The target was a response regulator from Rhizobiaceae, possibly a single domain of it: MNLPPEGGGPLSNLSALILEDAFLIAYEAEQALLELGANSVVIFQDLVEAVEAINRSDRFDLAVLDLSLSDGNSIEFAKTIKARGIPFVFTSGYAKPEEVATEFPDVPYLEKPYHFDRLKQVIQDLLKNR

The starting design was an antibody Fv: VH: EVQLQQSGAELVRPGALVKLSCKASGFTFTKSLTHWVKQRPEQGLEWIGWIKPRSGQTIYDPRFRGKASITADTSSNTAYLQLSSLTSEDAAVYYCATILLIDGEFAMYWGQGTTLTVSA VL: DIQMTQSPSSLFASLGGKVTITCKASQDIEGMVAWFQHKPGKGPRLLIHYASTLQPGIPSRFSGSGSGRDYSFSISNLEPEDIATYYCLQYASGVTFGGGTKLEIK

The two are predicted to dock like this:
């Protein structure tokens, strides 16, 4: 019996949301998701547009959320994402705040700068626990 | 080899509209992130915005909203910058630039630039 | 909205010497600065991103540092091929370039 390689193509037919205002970081995250087979990836650089997309009921199966943005933090948005059952990972240039640890104990938290392969692994692990 | 070939110099009148092009070759255009940048003589570089050719999604610097429109045609591997309601402030050299992730490492390529002159 | 003030606008230095170029952001950019080399007749070349992460293939005599609003870029053991204009760029919110620094080597 041949087992498929771990981590291969887990995002087939999935739509992903990236909330990240730093373009190099957003682009790297997008490429990681596309390598994992994501059907589409949408980048939001501000909270207002991301909130509007969720309120329009745009379908997202996965999210990568920068904790700190120029127009605020993503904690309230993350509560909305969680309530809708959308798996997500936090990224941040800072150590995990106690509020995040308390409110989101099972959500992966990836400190910047992170390696391309590390993001891919975190996403793969996230989807195995669906 | 990666190349970004930009359209030739333009001489236009105030109030007109112009569309500049940037043809990509030597890489997968739909995997790239394409930027447009403005450079005025004796001044620095100004970022206009980017486009994801795969989806057509664009993001603009607020100072260029209403002035610039970025599009891409994946069948011809060409990005476009359209500038409307031209004034003397729009006279500049315009560059396209692309970011690629190759084996986990960033690479950046620039076109040769297109000179836009606005005269009465 | 984030402005980048790059200094100096030009530099003269000796072969084998060291130069330092600075960029000051108008607000905290959390290390989201890149440094580019631009030579006449060639496209710009990315040297450093995230303040201090050196691109593969770039010699270790190039370095970057800084935090908050204040960032520095240095070239040690200057070589003739280092004659170029160097730019900083912030990518924390939108994109803003510094004014550039022309480096001449005697």
């Amino acid at each position: 019996m041949n087992l498929p390689p771990e981590g291969g193509g887990p995002l087939s037919n999935l739509s992903a949301l990236i909330l990240e205002d730093a373009f190099l970081i957003a682009y790297e995250a997008e490429q990681a998701l596309l390598e994992l087979g994501a059907n589409s990836v949408v980048i939001f650089q501000d909270l207002v547009e991301a909130v509007e997309a969720i309120n329009r009921s745009d379908r997202f199966d996965l999210a990568v959320l920068d904790l700190s943005l120029s127009d605020g933090n993503s904690i309230e948005f993350a509560k909305t994402i969680k309530a809708r059952g959308i798996p997500f990972v936090f990224t941040s240039g800072y150590a995990k705040p106690e509020e995040v640890a308390t409110e989101f104990p099972d959500v992966p938290y990836l400190e910047k700068p992170y390696h391309f392969d590390r993001l891919k692994q975190v996403i793969q692990d996230l989807l195995k626990n669906r | 080899e990666v190349q970004l070939q930009q359209s030739g110099a333009e001489l236009v009148r105030p109030g007109a509209l112009v569309k500049l092009s940037c043809k990509a070759s030597g890489f997968t255009f739909t995997k790239s992130l394409t930027h447009w940048v403005k450079q005025r003589p004796e001044q620095g570089l100004e970022w206009i915005g980017w486009i994801k050719p795969r989806s057509g999604q664009t993001i603009y610097d607020p100072r260029f909203r209403g002035k610039a429109s970025i599009t891409a045609d994946t069948s011809s591997n060409t990005a476009y910058l359209q500038l409307s309601s031209l004034t003397s402030e729009d006279a500049a050299v315009y560059y396209c630039a692309t970011i690629l992730l190759i084996d986990g490492e960033f690479a950046m390529y620039w076109g040769q630039g297109t000179t836009l002159t606005v005269s009465a | 909205d984030i402005q980048m003030t790059q200094s100096p606008s030009s530099l003269f230095a000796s072969l084998g010497g060291k130069v330092t170029i600075t960029c000051k952001a108008s607000q905290d950019i959390e290390g989201m600065v890149a440094w580019f080399q631009h030579k006449p007749g060639k496209g710009p070349r990315l040297l450093i991103h995230y303040a201090s992460t050196l691109q593969p293939g770039i010699p270790s005599r190039f370095s970057g540092s800084g935090s908050g609003r204040d960032y520095s870029f240095s070239i040690s053991n200057l070589e003739p091929e280092d004659i170029a204009t160097y730019y900083c760029l912030q990518y924390a919110s939108g994109v803003t370039f510094g004014g550039g620094t022309k480096l001449e080597i005697k």

Numbering is sequential along each chain. Binder residues are marked VH or VL, and the rest belong to the target.

The site centred on a helix presenting Phe23, Leu24, Ile25 and Tyr27 beside the acidic Glu28 and Glu30. CDR-H1 and CDR-H3 gathered around Tyr27, while CDR-L3 covered Ala22 through Ile25. CDR-H2 reached Glu30 and the strand carrying Val41 and Ile43, and the other VL loops met Tyr94 and Pro113. All structures and effects on binding were computed, not measured.

## VH Leu101 to Phe

In CDR-H3, VH Leu101 lay against Gln31 and Phe116, and its backbone hydrogen-bonded to Tyr27. With Phe there, predicted binding was about the same, and the starting design remained the running best. The ring kept those side-chain contacts and added Tyr27 and Glu28, but the hydrogen bond disappeared, perhaps cancelling the gain.

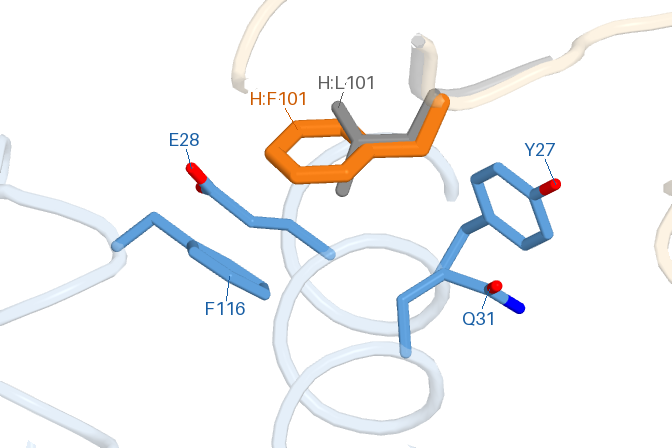
VH Leu101 (gray) to Phe (orange), with target Tyr27, Glu28, Gln31 and Phe116 in blue. These views use one predicted model apiece and draw its polar contacts as dashes; the text follows the consensus of the predictions, so the two can differ.

## VH Ile99 to Asn

VH Ile99, also in CDR-H3, contacted Leu24 and Tyr27 and made a backbone hydrogen bond to the latter. The Asn variant roughly matched the running best in silico and was not kept. It held on to Tyr27 but released Leu24, suggesting that a hydrophobic side chain was dispensable here.

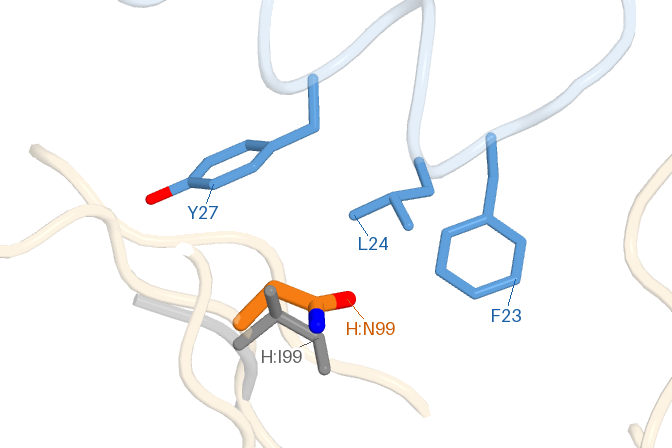
VH Ile99 to Asn, with target Phe23, Leu24 and Tyr27.

## VH Ile99 to Ser

The same isoleucine, against Leu24 and Tyr27, was mutated to Ser. The modelled interface improved, and this variant became the running best. Ser only grazed Phe23 and Tyr27, while the framework residue VL His49 gained contact with Leu24. A smaller side chain may have let neighbouring residues settle against the helix.

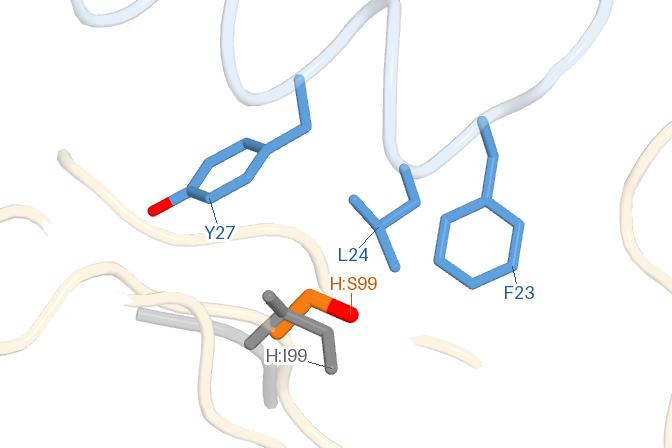
VH Ile99 to Ser, with target Phe23, Leu24 and Tyr27.

## VH Phe106 to Glu

VH Phe106 in CDR-H3 rested on Leu24 and Tyr27. With Glu, predicted binding was far weaker than for the running best. The complex could not be modelled reliably, so the new contacts were unknown. Plausibly, the mutation removed hydrophobic cover while bringing negative charge near Glu28.

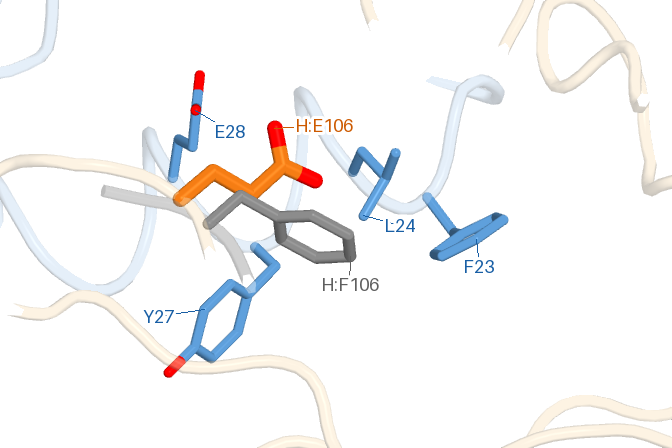
VH Phe106 to Glu, with target Phe23, Leu24, Tyr27 and Glu28.

## VH Leu33 to Phe

In CDR-H1, VH Leu33 sat against Tyr27. The Phe variant was predicted to bind worse. Its ring kept Tyr27 and also reached Glu30 and Ile43, so wider contact alone was not enough. One possible cost was covering the Glu30 carboxylate without offering it a hydrogen bond.

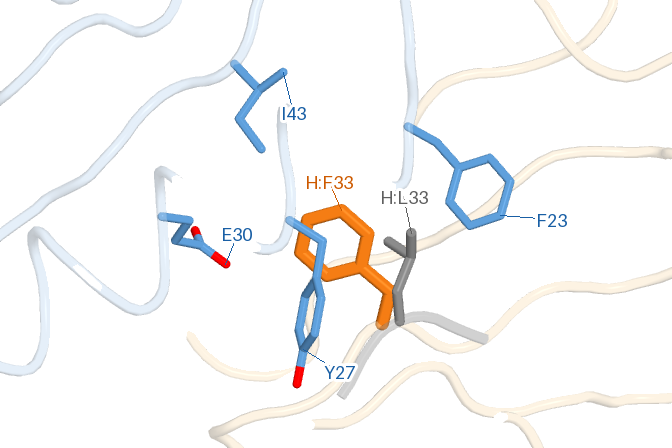
VH Leu33 to Phe, with target Phe23, Tyr27, Glu30 and Ile43.

## VH Trp50 to Gln

VH Trp50 in CDR-H2 made only glancing contact with Phe23 and Gln45 in the running best. With Gln, the modelled interface deteriorated sharply. Gln still brushed Phe23 and VH Leu101 gained Glu28, but VH Gln57 lost its hydrogen bond to the Ile43 backbone and VH Phe106 left Tyr27. The bulky indole probably supported the surrounding loops.

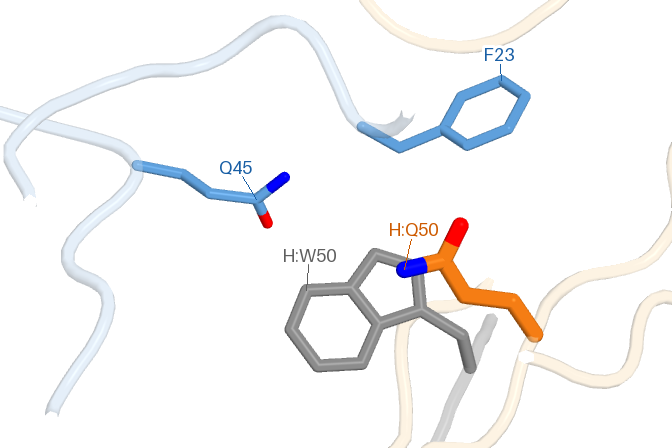
VH Trp50 to Gln, with target Phe23 and Gln45.

## VH His35 to Val

VH His35 in CDR-H1 pressed against Phe23. The Val variant underperformed in silico. The shorter side chain scarcely reached Phe23, while VH Leu101 lost its packing against Tyr27 and VL His49 left Leu24. New contacts of VH Trp50 with Phe23 and VL Tyr50 with Lys112 apparently did not compensate.

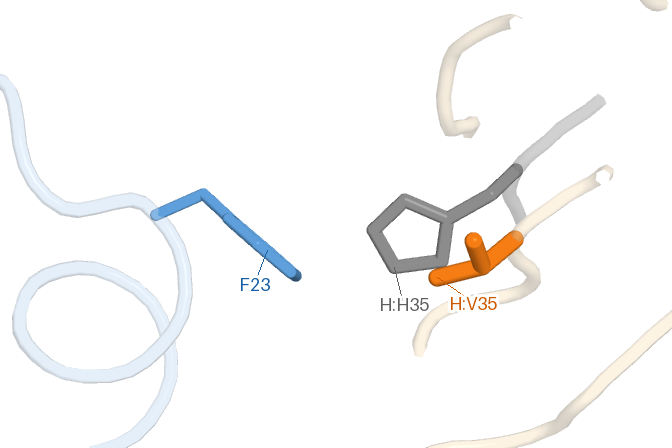
VH His35 to Val, with target Phe23.

## VL Tyr50 to Ile

VL Tyr50 in CDR-L2 lay on Pro113. Predicted binding was weaker with Ile, which found no lasting contact with the target, and VH Leu101 also lost Phe116. Aromatic rings stack well on proline, and this pairing may have steadied that edge of the interface.

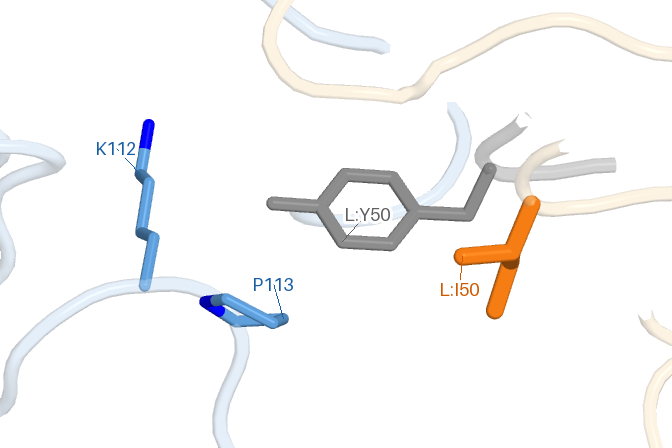
VL Tyr50 to Ile, with target Lys112 and Pro113.

## VH Leu33 to Val

This mutation shortened VH Leu33, which touched Tyr27. The variant was predicted to bind far worse, and no dependable model of its complex emerged. A short, beta-branched side chain may have failed to reach Tyr27, though there were no contacts to confirm it.

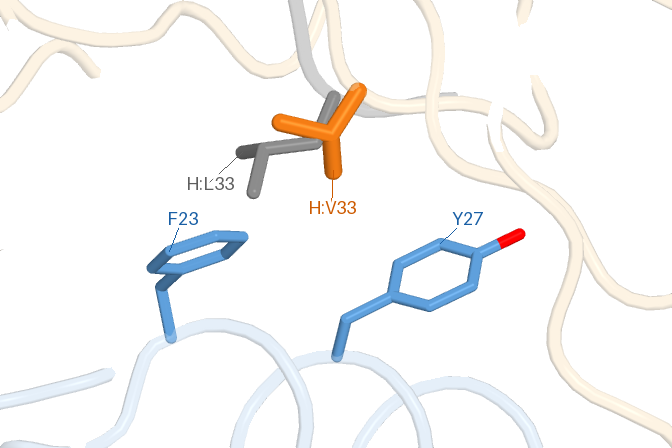
VH Leu33 to Val, with target Phe23 and Tyr27.

## VH Phe106 to Asp

Asp replaced the VH Phe106 ring that covered Leu24 and Tyr27. The modelled interface deteriorated. Asp retained Leu24, lost Tyr27 and sat close to the like-charged Glu28, which VH Leu101 now touched. Charge repulsion and the missing ring probably both contributed.

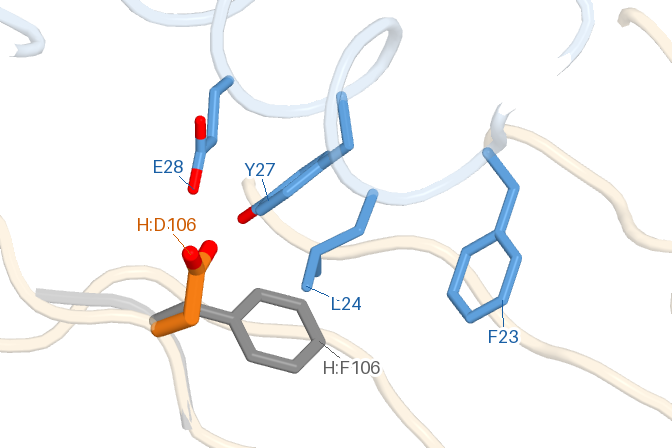
VH Phe106 to Asp, with target Phe23, Leu24, Tyr27 and Glu28.

## VH Leu100 to Gln

VH Leu100 in CDR-H3 only skimmed Tyr27. Mutating it to Gln weakened predicted binding. Gln touched Tyr27 just as lightly, and VH Leu101 gained Glu28, so the contacts did not explain the decline.

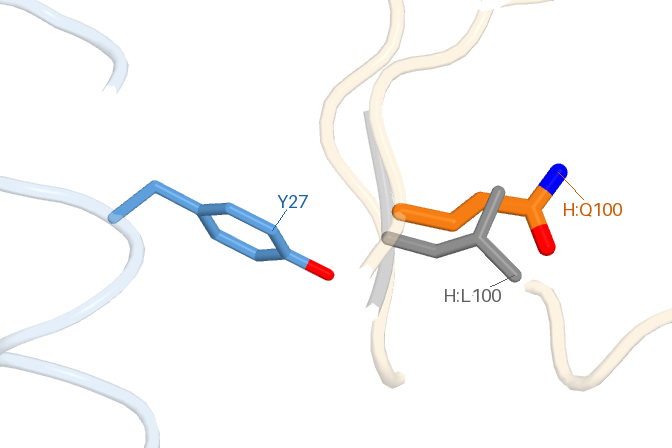
VH Leu100 to Gln, with target Tyr27.

## VH Leu100 to Gly

This mutation removed the side chain of VH Leu100, at the fringe of Tyr27. The variant underperformed by a wide margin in silico. Gly remained marginally in touch with Tyr27, but VH Phe106 lost its contact there. Leucine may have helped shape CDR-H3, a role that flexible glycine would fill poorly.

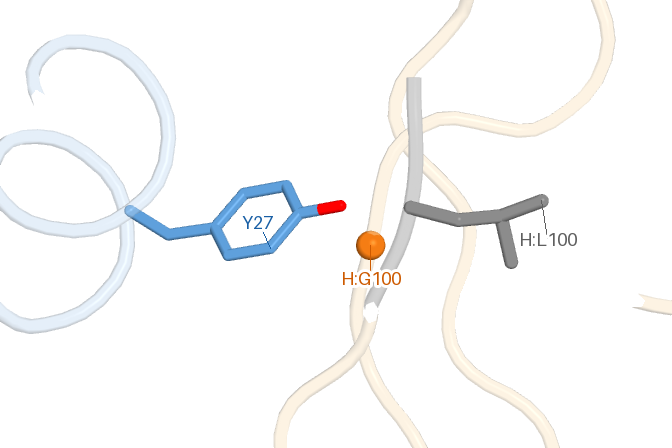
VH Leu100 to Gly, with target Tyr27.

## VL Ser93 to Tyr

In CDR-L3, VL Ser93 hydrogen-bonded to Ser70. Tyr left predicted binding essentially unchanged and was not carried forward. It lay against Leu69 and Ser70 without the hydrogen bond, apparently an even trade.

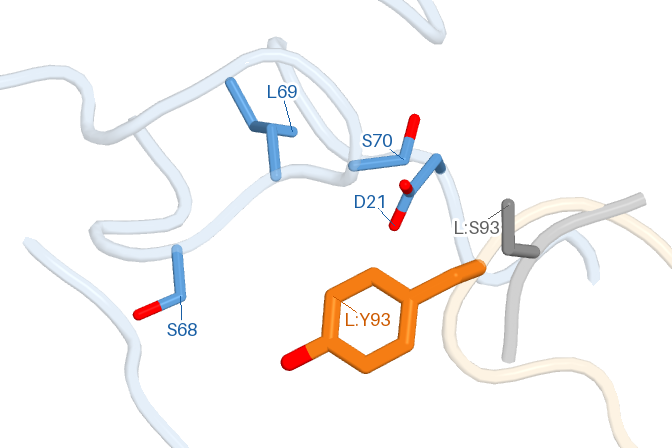
VL Ser93 to Tyr, with target Asp21, Ser68, Leu69 and Ser70.

## VH Phe106 to Val

Val put a smaller hydrophobic group where VH Phe106 met Leu24 and Tyr27. This variant was predicted to bind worse. Val contacted Glu28 instead, VH Leu101 no longer lay against Tyr27, and VL His49 lost Leu24, although VL Tyr91 gained Ala22. Hydrophobicity alone seemed insufficient without the ring's reach.

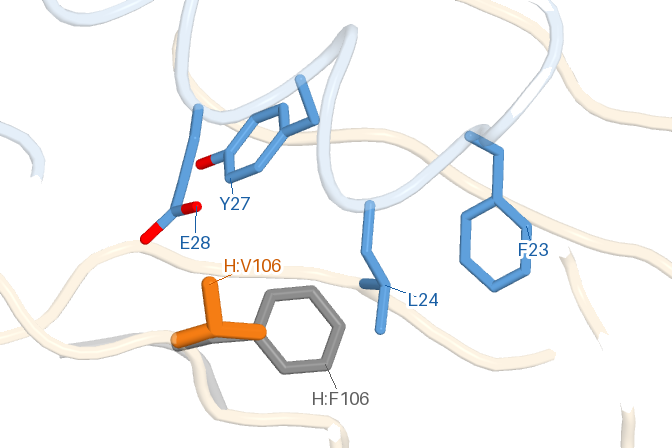
VH Phe106 to Val, with target Phe23, Leu24, Tyr27 and Glu28.

## VH Lys52 to Ser

VH Lys52 in CDR-H2 lay along Glu30 and formed a salt bridge with it. The Ser variant performed about level with the running best in silico and was not kept. Ser hardly reached Glu30, so the bridge seemed to add little, as is common when ion pairs compete with water.

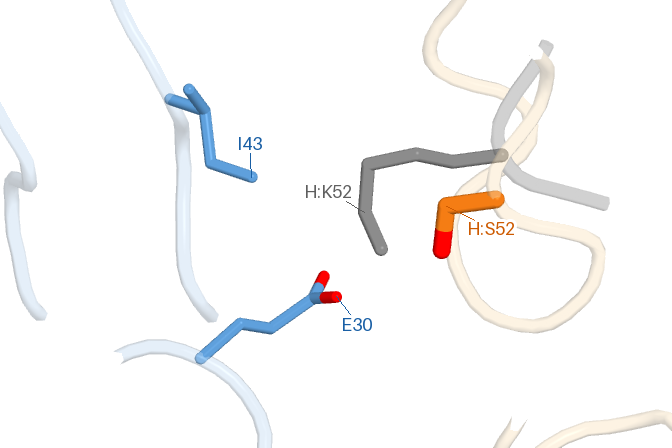
VH Lys52 to Ser, with target Glu30 and Ile43.

## VH Leu33 to Trp

VH Leu33, resting on Tyr27, was mutated to Trp. Predicted binding was far stronger, and this variant, still carrying VH Ser99, became the running best. The indole spanned Phe23, Ala26, Tyr27, Glu30 and Ile43 and hydrogen-bonded to Glu30. Elsewhere, the VH Lys31 backbone gained a hydrogen bond to Gln31, and VH Met108 met Phe23. Trp probably filled the space between helix and strand while giving the carboxylate the donor that Phe lacked.

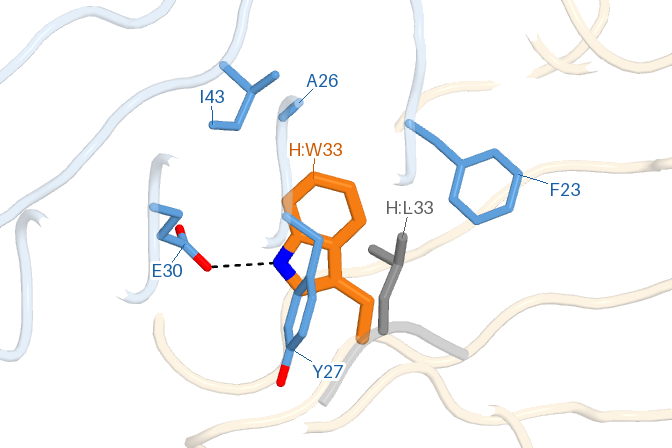
VH Leu33 to Trp, with target Phe23, Ala26, Tyr27, Glu30 and Ile43.

## VL Gly94 to Asn

VL Gly94 in CDR-L3 had a faint contact with Asp21. With Asn, the modelled interface was about as good as before, and the running best stood. Asn brushed Gln45 instead, suggesting a peripheral position with little at stake.

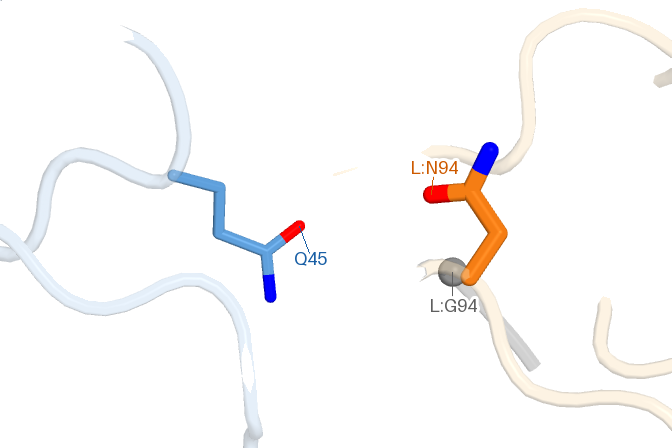
VL Gly94 to Asn, with target Gln45.

## The overall best

The best design combined VH Ile99 to Ser with VH Leu33 to Trp. It was predicted to bind far better than the starting design, and its interface was modelled with confidence.

Its sequence was: VH: EVQLQQSGAELVRPGALVKLSCKASGFTFTKSWTHWVKQRPEQGLEWIGWIKPRSGQTIYDPRFRGKASITADTSSNTAYLQLSSLTSEDAAVYYCATSLLIDGEFAMYWGQGTTLTVSA VL: DIQMTQSPSSLFASLGGKVTITCKASQDIEGMVAWFQHKPGKGPRLLIHYASTLQPGIPSRFSGSGSGRDYSFSISNLEPEDIATYYCLQYASGVTFGGGTKLEIK

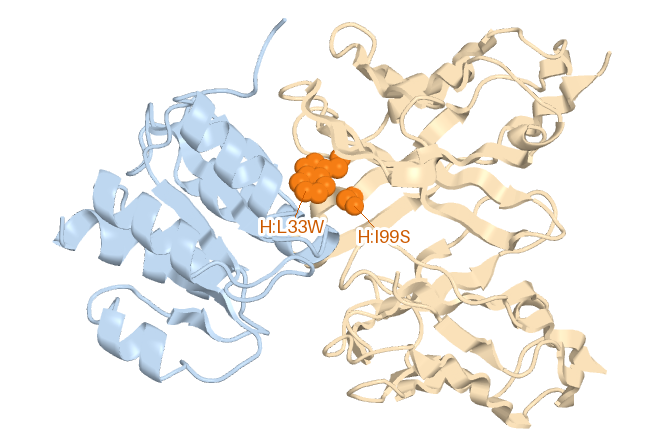
The final complex, with the target pale blue, the binder pale orange, and VH Trp33 and VH Ser99 as orange spheres.

## What the target wants from a binder

The predictions favored aromatic cover over Phe23, Leu24 and Tyr27, with a hydrogen-bond donor where that cover met Glu30. VH Trp33 supplied both, whereas Phe and Val there fell below Leu. Rings were also preferred at VH Phe106 over Leu24 and Tyr27, at VH His35 against Phe23, and at VL Tyr50 on Pro113. VH position 99 did best with the small Ser, whose backbone hydrogen-bonded to Tyr27 in the final model, as did those of VH Lys31 and VH Leu101.

The mutations tried at VH Lys52, VH Leu101, VL Ser93 and VL Gly94 made little computed difference. The predictions disfavored acidic side chains at VH position 106 beside Glu28, and aliphatic replacements for the contacting rings. They also favored leaving VH Trp50 and VH Leu100 bulky and hydrophobic, even where their direct contact with the target looked slight.